# Fitting a minibinder to an arginine-rich site

A lone histidine sits among the arginines on one face of our target, an HTH marR-type domain-containing protein from Actinomycetes. Its ring can both pack against other side chains and form hydrogen bonds. Facing it is a minibinder of 71 residues.

Target sequence: MSRYAVPPESPFALLPDDEIRAWYAFMKVQLRLRYEMNTQLRRDSGISLVDYDVLVALTSESTGTMALSDLAIRIGAERSRVSHQTRRMAARRWVTLHPRPDDRRITDVALTDDGRAMLVQASPAHIDFVRSVFLEALSPRQAAELSDVFERVFDRLIDRGTLPRPVDRP

Starting binder: GVDYPAAEREILRVGRETSVEAGFDILYDINEAAEDSGSFEEYLQAIAFVATVSPLLKEIAAEKEAEEERQ

In silico complex, binder last:
Amino acid sequence: MSRYAVPPESPFALLPDDEIRAWYAFMKVQLRLRYEMNTQLRRDSGISLVDYDVLVALTSESTGTMALSDLAIRIGAERSRVSHQTRRMAARRWVTLHPRPDDRRITDVALTDDGRAMLVQASPAHIDFVRSVFLEALSPRQAAELSDVFERVFDRLIDRGTLPRPVDRP
Amino acid sequence: GVDYPAAEREILRVGRETSVEAGFDILYDINEAAEDSGSFEEYLQAIAFVATVSPLLKEIAAEKEAEEERQ
Repeated sequence: MSRYAVPPESPFALLPDDEIRAWYAFMKVQLRLRYEMNTQLRRDSGISLVDYDVLVALTSESTGTMALSDLAIRIGAERSRVSHQTRRMAARRWVTLHPRPDDRRITDVALTDDGRAMLVQASPAHIDFVRSVFLEALSPRQAAELSDVFERVFDRLIDRGTLPRPVDRP
Repeated sequence: GVDYPAAEREILRVGRETSVEAGFDILYDINEAAEDSGSFEEYLQAIAFVATVSPLLKEIAAEKEAEEERQ
């Protein structure tokens, strides 16, 4: 059933109705969800979404340490963005930065106790928010189907796109 | 608000005269301020600004690398 009427000159007119619905639904959610997640984290915890993503990635490493380039790939952000963010996070003592003496192109980012504590402090309100706006809208079956769909689309995106495949774990 | 044309000129000048890393720092400081503004419109404007200026800084980096290789 078509939810949308599109004019003939619209680029959406190039798609059948079910593809219009799926694509538009994805597009309207993804940008607004990131905006609202960032807004919630700044309001409730004084950190940005990028701060949170860095802290999560580093916590997932057994050593608490990642090369800056690997961290950028892991969180799906541009290296220069992550470089800028981790320097600001270091000034707040959440991470430390360790340029490799034998290869200045490589900087290791290491999680501190203060950084780990910030993640622990921020996570309950953030998870409550994500549950409220997204996860609670889904039945268990819908969540499983969403996972299957997005895993397939992600593999295709990596295969046909320009980005390296990240380490694929939370 | 941000005077985006003036910010672009300053970012590129710093990228050429000081370092590309310093240019990116200014770019992402502006982006973070927009993200902290509480305005979705400013959030979107900053995304567009990063998309415009980031490739220009990368061109400057490539030019500097090419010049270093000639020496």

All structures and binding effects described here come from computational prediction, not from laboratory measurement.

The binder's helix 2 lays Tyr28 against that histidine, target His84, and offers a row of acidic side chains to target Arg42, Arg81, Arg87 and Arg88. The following loop and the start of helix 3 meet target Leu31, Arg32 and Tyr35. Each step edits the current lead, meaning the best design so far, which at first is the starting binder.

## Helix 2 and the adjoining loop

Problem: Were the binder to carry Tyr28 to Val, Gly38 to Leu and Ser39 to Gly, how would it fare against the current lead?

Solution: Likely far worse. In the lead, Tyr28 packs against target Ser80, Arg81 and His84 and hydrogen bonds to Glu78. The backbone of binder Gly38 bonds to target Tyr35, which Ser39 only grazes. The variant cannot be placed reliably. Valine may be too small to replace the ring, or the loop may change shape, but the three edits cannot be separated.

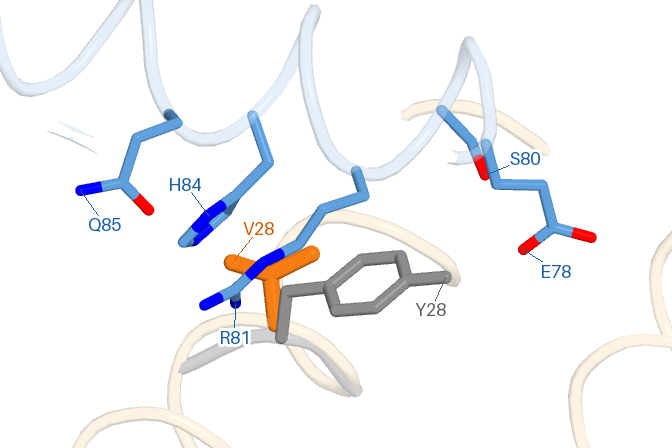
Tyr28 to Val, overlaid on the lead's pose, with the old side chain gray, the new one orange and target Glu78, Ser80, Arg81 and His84 blue. Only one of the repeated predictions is pictured each time, with dashes for its possible hydrogen bonds; only those that persist from model to model count as bonds in the text.

Problem: How would you describe the impact of Phe24 to Gln, Glu35 to Gln and Asp36 to Gln on binding?

Solution: Strongly negative, the prediction says. Binder Phe24 normally rests on target Ser80, while Glu35 and Asp36 form salt bridges with target Arg81 and Arg42, respectively. No dependable arrangement emerges afterward, plausibly because a ring and two negative charges disappear together.

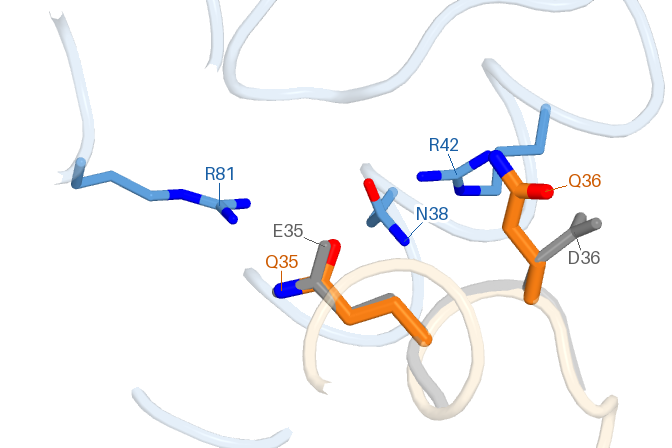
Asp36 to Gln and Glu35 to Gln, overlaid on the lead's pose near target Asn38, Arg42 and Arg81.

## The aromatic patch on helix 3

Problem: What do you predict Tyr43 to Ala does to target engagement?

Solution: Expect weaker engagement. Binder Tyr43 lies against target Tyr35, and with alanine the binder's position becomes uncertain. A methyl group presumably offers too little surface to replace the ring.

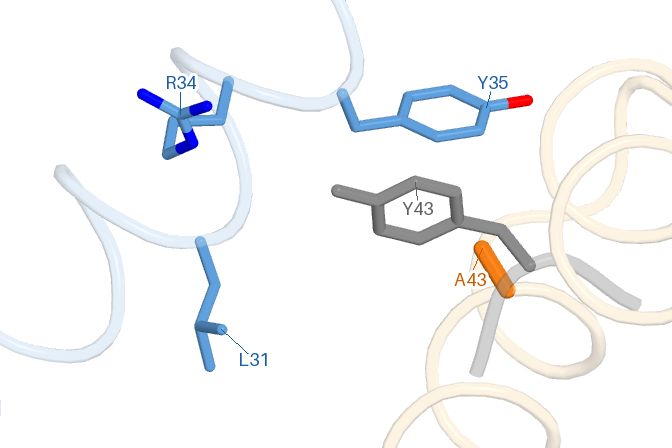
Tyr43 to Ala beside target Leu31, Arg34 and Tyr35.

Problem: Does Phe40 to Leu make this a better binder?

Solution: No, it is predicted to be a worse one. Binder Phe40 spans target Leu31, Arg32 and Tyr35, whereas the leucine variant has no clear docking position. Leucine is also hydrophobic, so the ring's size or flatness seems to matter.

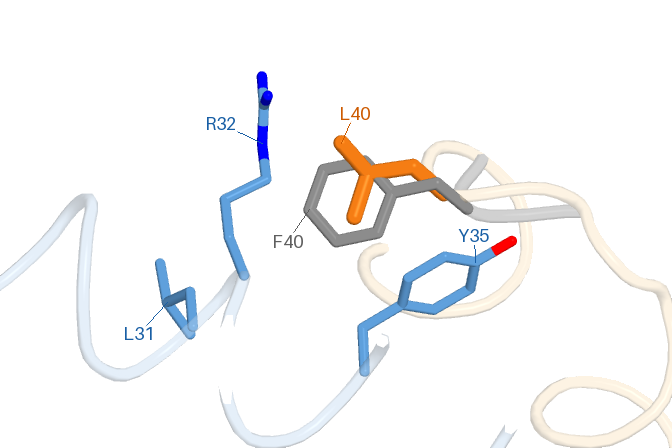
Phe40 to Leu beside target Leu31, Arg32 and Tyr35.

## The acidic face of helix 2 and its neighbours

Problem: Judge the variant with Asp29 to Ser, Glu32 to Phe and Phe40 to Thr: does binding drop?

Solution: Yes, predicted binding drops sharply. In the lead, Asp29 bonds to target His84 and Arg88, and binder Glu32 pairs with target Arg42 and Arg88. This step removes both acids along with the Phe40 ring. Any of these losses could contribute, and the resulting complex is too uncertain to inspect.

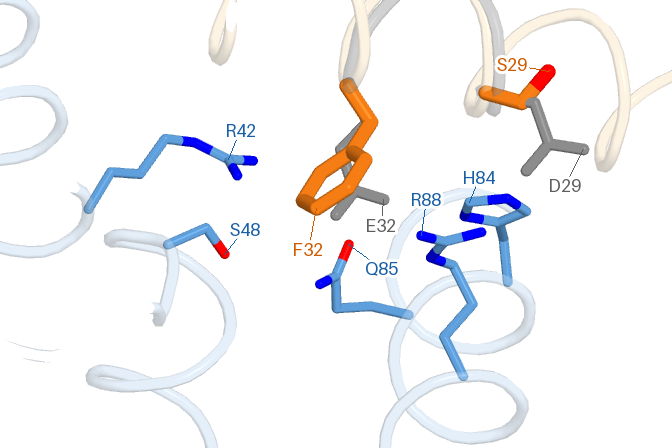
Glu32 to Phe and Asp29 to Ser, overlaid on the lead's pose near target Arg42, His84 and Arg88.

Problem: Do Glu21 to Asp, Glu35 to Gly and Ile47 to Phe compromise binding relative to the current lead?

Solution: Yes, severely, as modelled. Binder Glu21 and Glu35 pair with target Arg87 and Arg81, respectively, while binder Ile47 has no consistent target partner. The variant finds no convincing placement. Shortening one acid, replacing another with helix-loosening glycine and adding bulk to helix 3 are all possible causes.

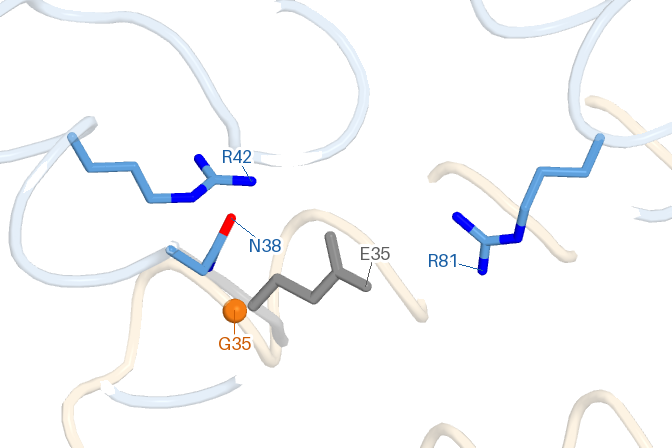
Glu35 to Gly near target Asn38, Arg42 and Arg81.

Problem: Were the binder to carry Tyr28 to Phe, Glu32 to Asp and Leu44 to Gln, how would it fare?

Solution: Likely better, and all three edits pass into the current lead. Binder Phe28 gives up the hydrogen bond to target Glu78 but keeps the ring's packing. Binder Asp32 retains target Arg88, trades Arg42 for Arg81 and gains a hydrogen bond to His84. Binder Gln44 rests on target Leu31 as leucine did, and binder Asp25 exchanges packing on target His84 for a new hydrogen bond to it. The richer polar network around the histidine may explain the gain, though no single edit can take credit.

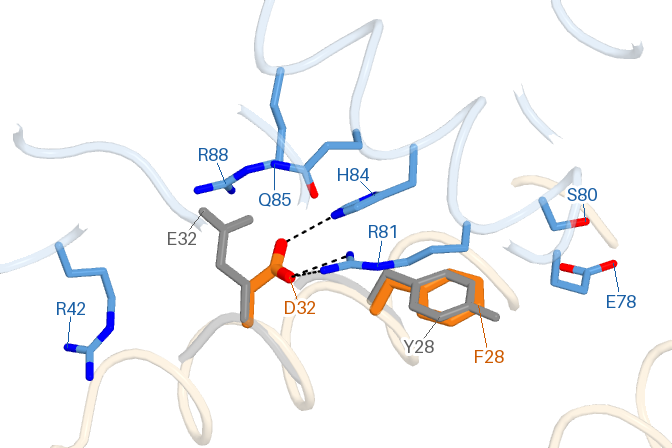
Tyr28 to Phe and Glu32 to Asp among target Arg42, Glu78, Arg81, His84 and Arg88.

Problem: How would you describe the impact of Glu35 to Trp on binding?

Solution: Negative, by prediction. In the current lead, Glu35 has a salt bridge to target Arg81 and a backbone hydrogen bond to target Arg42. Tryptophan instead leans on target Asn38, and binder Asp32 loses its bond to target His84. The new packing apparently cannot repay the lost polar contacts.

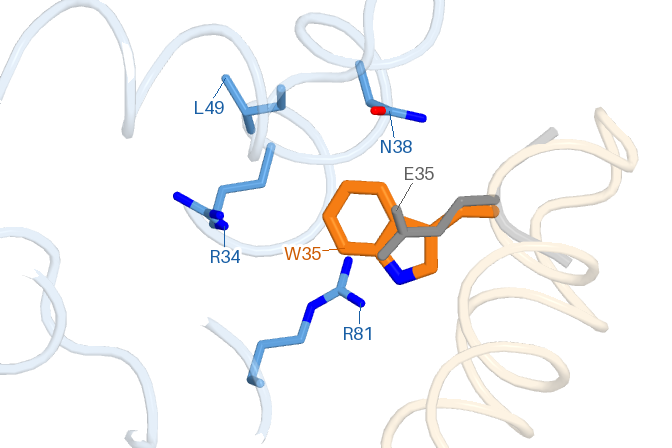
Glu35 to Trp near target Arg34, Asn38 and Arg81.

Problem: What consequence would Asp36 to Tyr have for target engagement?

Solution: Much weaker engagement is expected. Binder Asp36 both nestles against target Arg42 and pairs with its charge. With tyrosine, no trustworthy complex appears, perhaps because a bulky neutral ring fits poorly where a small acid sat.

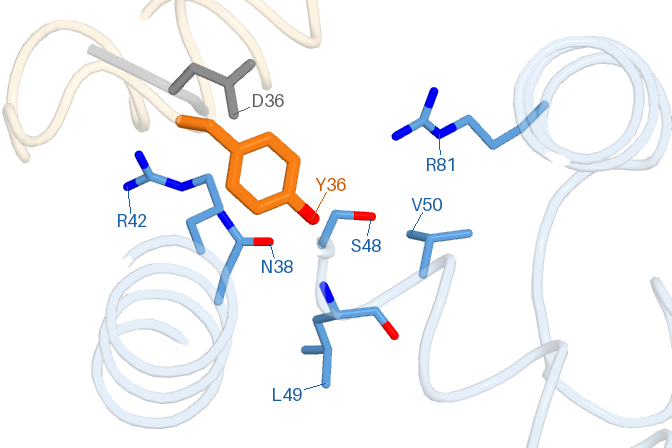
Asp36 to Tyr, overlaid on the lead's pose near target Asn38, Arg42 and Leu49.

Problem: Do Asp29 to Leu, Asn31 to Ala and Asp32 to Trp make a better binder?

Solution: No, a far worse one in the prediction. Binder Asp29 and Asn31 only brush the target in this lead, but Asp32 engages target Arg81, His84 and Arg88. The variant's placement is unresolved. Three nonpolar replacements probably suit this charged surface badly.

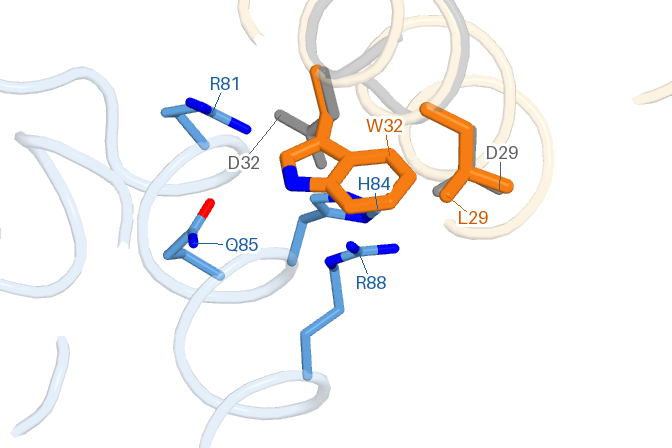
Asp32 to Trp and Asp29 to Leu, overlaid on the lead's pose near target Arg81, His84 and Arg88.

Problem: Judge the Ser39 to Ala variant: does binding drop?

Solution: Yes, computed binding falls steeply. Binder Ser39 hardly meets target Tyr35, yet the alanine variant cannot be docked with confidence. The contacts do not explain this, though an effect on the loop leading into helix 3 is possible.

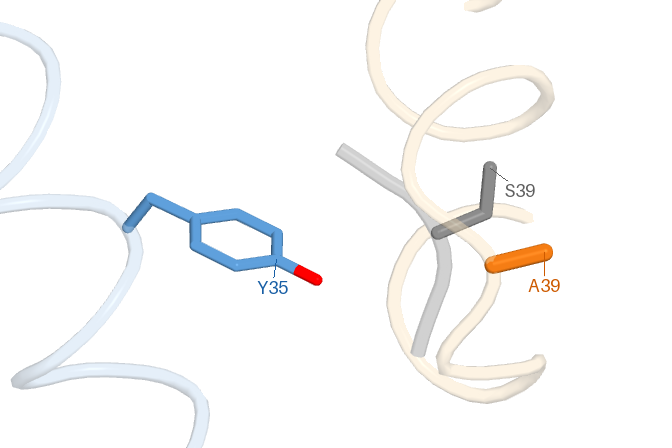
Ser39 to Ala beside target Tyr35.

Problem: Does Glu35 to Asp compromise binding relative to the current lead?

Solution: Yes, it is predicted to. The salt bridge to target Arg81 disappears, and aspartate merely skims target Asn38 and Arg42. Binder Gln44 also loses its packing against target Leu31. The charge is unchanged, so glutamate's extra carbon probably supplies the necessary reach.

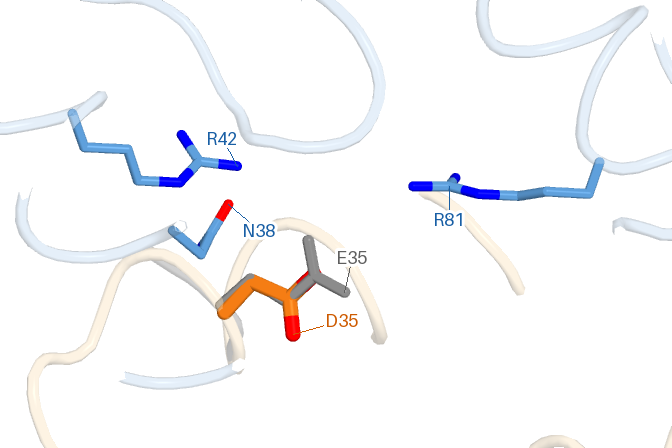
Glu35 to Asp near target Asn38, Arg42 and Arg81.

## The rings beside target Ser80

Problem: Were the binder to carry Phe28 to Trp, how would it compare with the current lead?

Solution: Likely far better, and the edit is carried forward. Binder Trp28 keeps the packing against target Ser80, Arg81 and His84, extends it to Glu78 and adds a hydrogen bond to Ser80. The larger indole, with its NH donor, seems well matched to this polar surface.

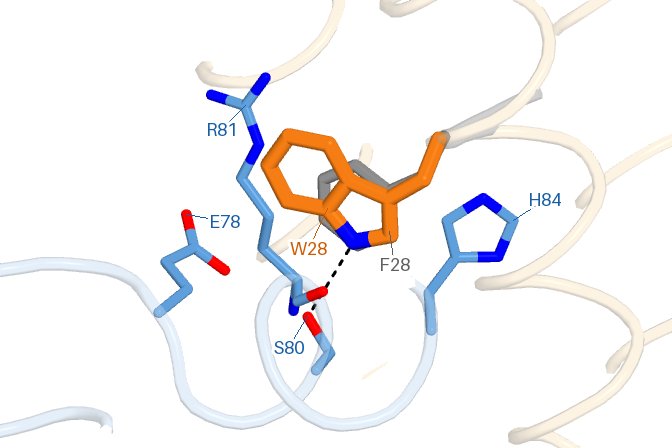
Phe28 to Trp among target Glu78, Ser80, Arg81 and His84.

Problem: How would you describe the impact of Phe24 to Ile, Glu35 to Asp and Gln44 to Pro?

Solution: Very negative, as computed. The lead's three residues contact target Ser80, Arg81 and Leu31, respectively, and the variant yields no reliable structure of the complex. Glu35 to Asp is already unfavorable alone. Losing a ring and putting proline into helix 3 may add to the cost.

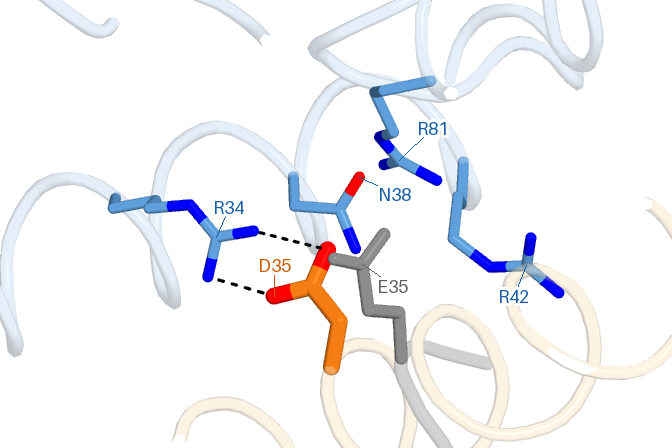
Glu35 to Asp with target Arg34, Asn38, Arg42 and Arg81.

## The margins of the interface

Problem: What would you predict for target engagement after Ser39 to Arg?

Solution: Little change is expected, and the lead keeps serine. Arginine grazes target Tyr35 just as serine does, although binder Asp32 loses its salt bridge to target Arg81. The contacts leave open why arginine is tolerated here when alanine is not.

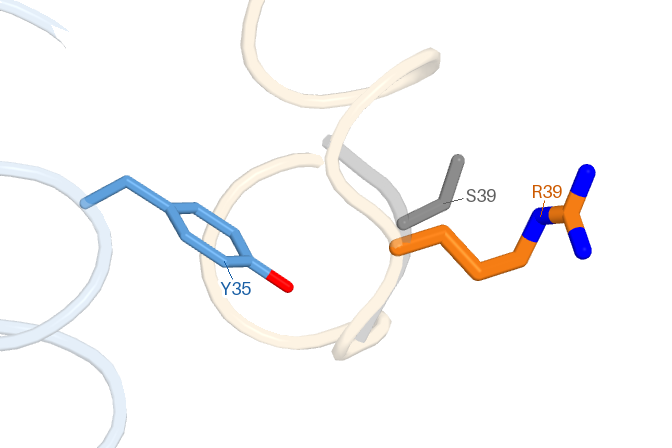
Ser39 to Arg beside target Tyr35.

Problem: Do Asn31 to Leu, Ser39 to Asp and Tyr43 to Ala improve the binder?

Solution: No, they are predicted to make it much worse. The edited positions keep their contacts, with even Ala43 touching target Tyr35. Elsewhere, binder Asp25 and Asp32 lose hydrogen bonds to target His84, Asp25 packing against it instead, and binder Phe40 parts from target Leu31. This suggests a shift across the interface, which cannot be assigned to one edit.

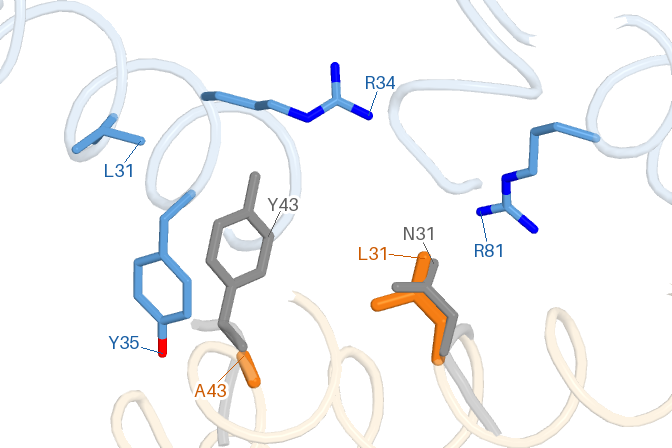
Binder edits Tyr43 to Ala and Asn31 to Leu near target Leu31, Tyr35 and Arg81.

Problem: Judge the Asp36 to Asn variant: does binding drop?

Solution: No, predicted binding holds about steady, and the lead keeps aspartate. Asparagine still lies against target Arg42 and replaces the salt bridge with a hydrogen bond. Set beside the tyrosine result, this suggests that compact, polar shape matters more here than charge.

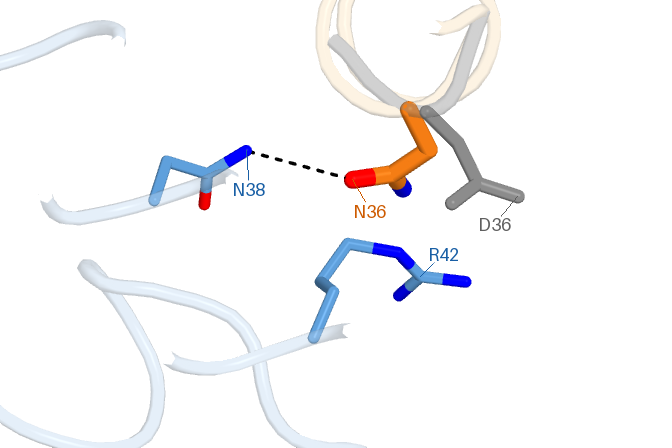
Asp36 to Asn beside target Asn38 and Arg42.

Problem: Does Asn31 to Gly compromise binding relative to the current lead?

Solution: Yes, the modelled loss is large. Binder Asn31 makes only glancing contact with target Arg81, and glycine makes no lasting contact. So small a difference hardly explains the outcome, but glycine's flexibility may destabilize helix 2.

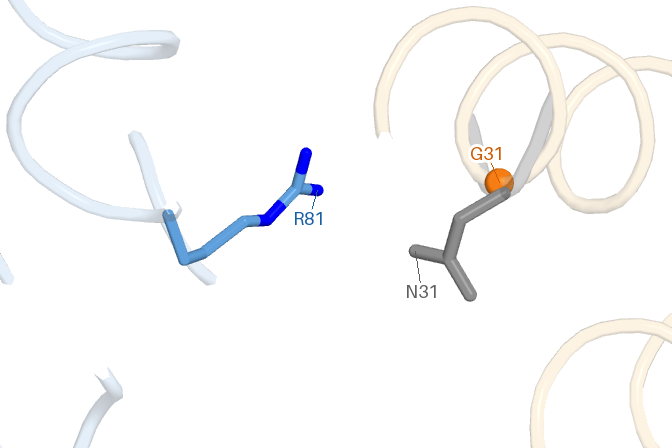
Asn31 to Gly near target Arg81.

## The whole interface

The best design carries Tyr28 to Trp (by way of Phe), Glu32 to Asp and Leu44 to Gln. It is predicted to bind far better than the starting binder, and its interface is modelled with confidence.

Final binder: GVDYPAAEREILRVGRETSVEAGFDILWDINDAAEDSGSFEEYQQAIAFVATVSPLLKEIAAEKEAEEERQ

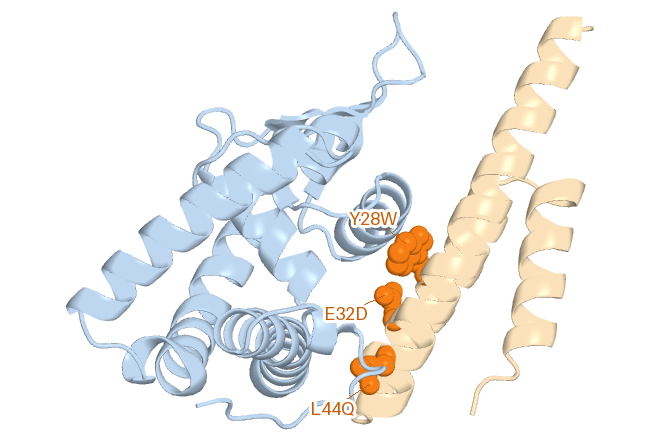
The final complex, with the target pale blue, the binder pale orange and the side chains that differ from the start as orange spheres.

The predictions favor a large aromatic at binder position 28, with tryptophan the best of those tried against target Glu78, Ser80, Arg81 and His84. Around it, they favor acids facing the arginines. In the final model, binder Glu21 and Asp25 pair with target Arg87, Asp29 with target Arg88, and Asp32 and Glu35 with target Arg81, while those three aspartates also hydrogen bond to target His84. Single edits suggest that binder position 35 needs glutamate's reach, whereas position 36 accepts either aspartate or asparagine against target Arg42.

On helix 3, the predictions favor keeping the rings of Phe40 and Tyr43 against target Tyr35. They disfavor shrinking those rings, replacing helix 2 acids with bulky aromatics, and putting glycine at binder position 31 or alanine at 39, two positions that appear to matter despite scarcely touching the target.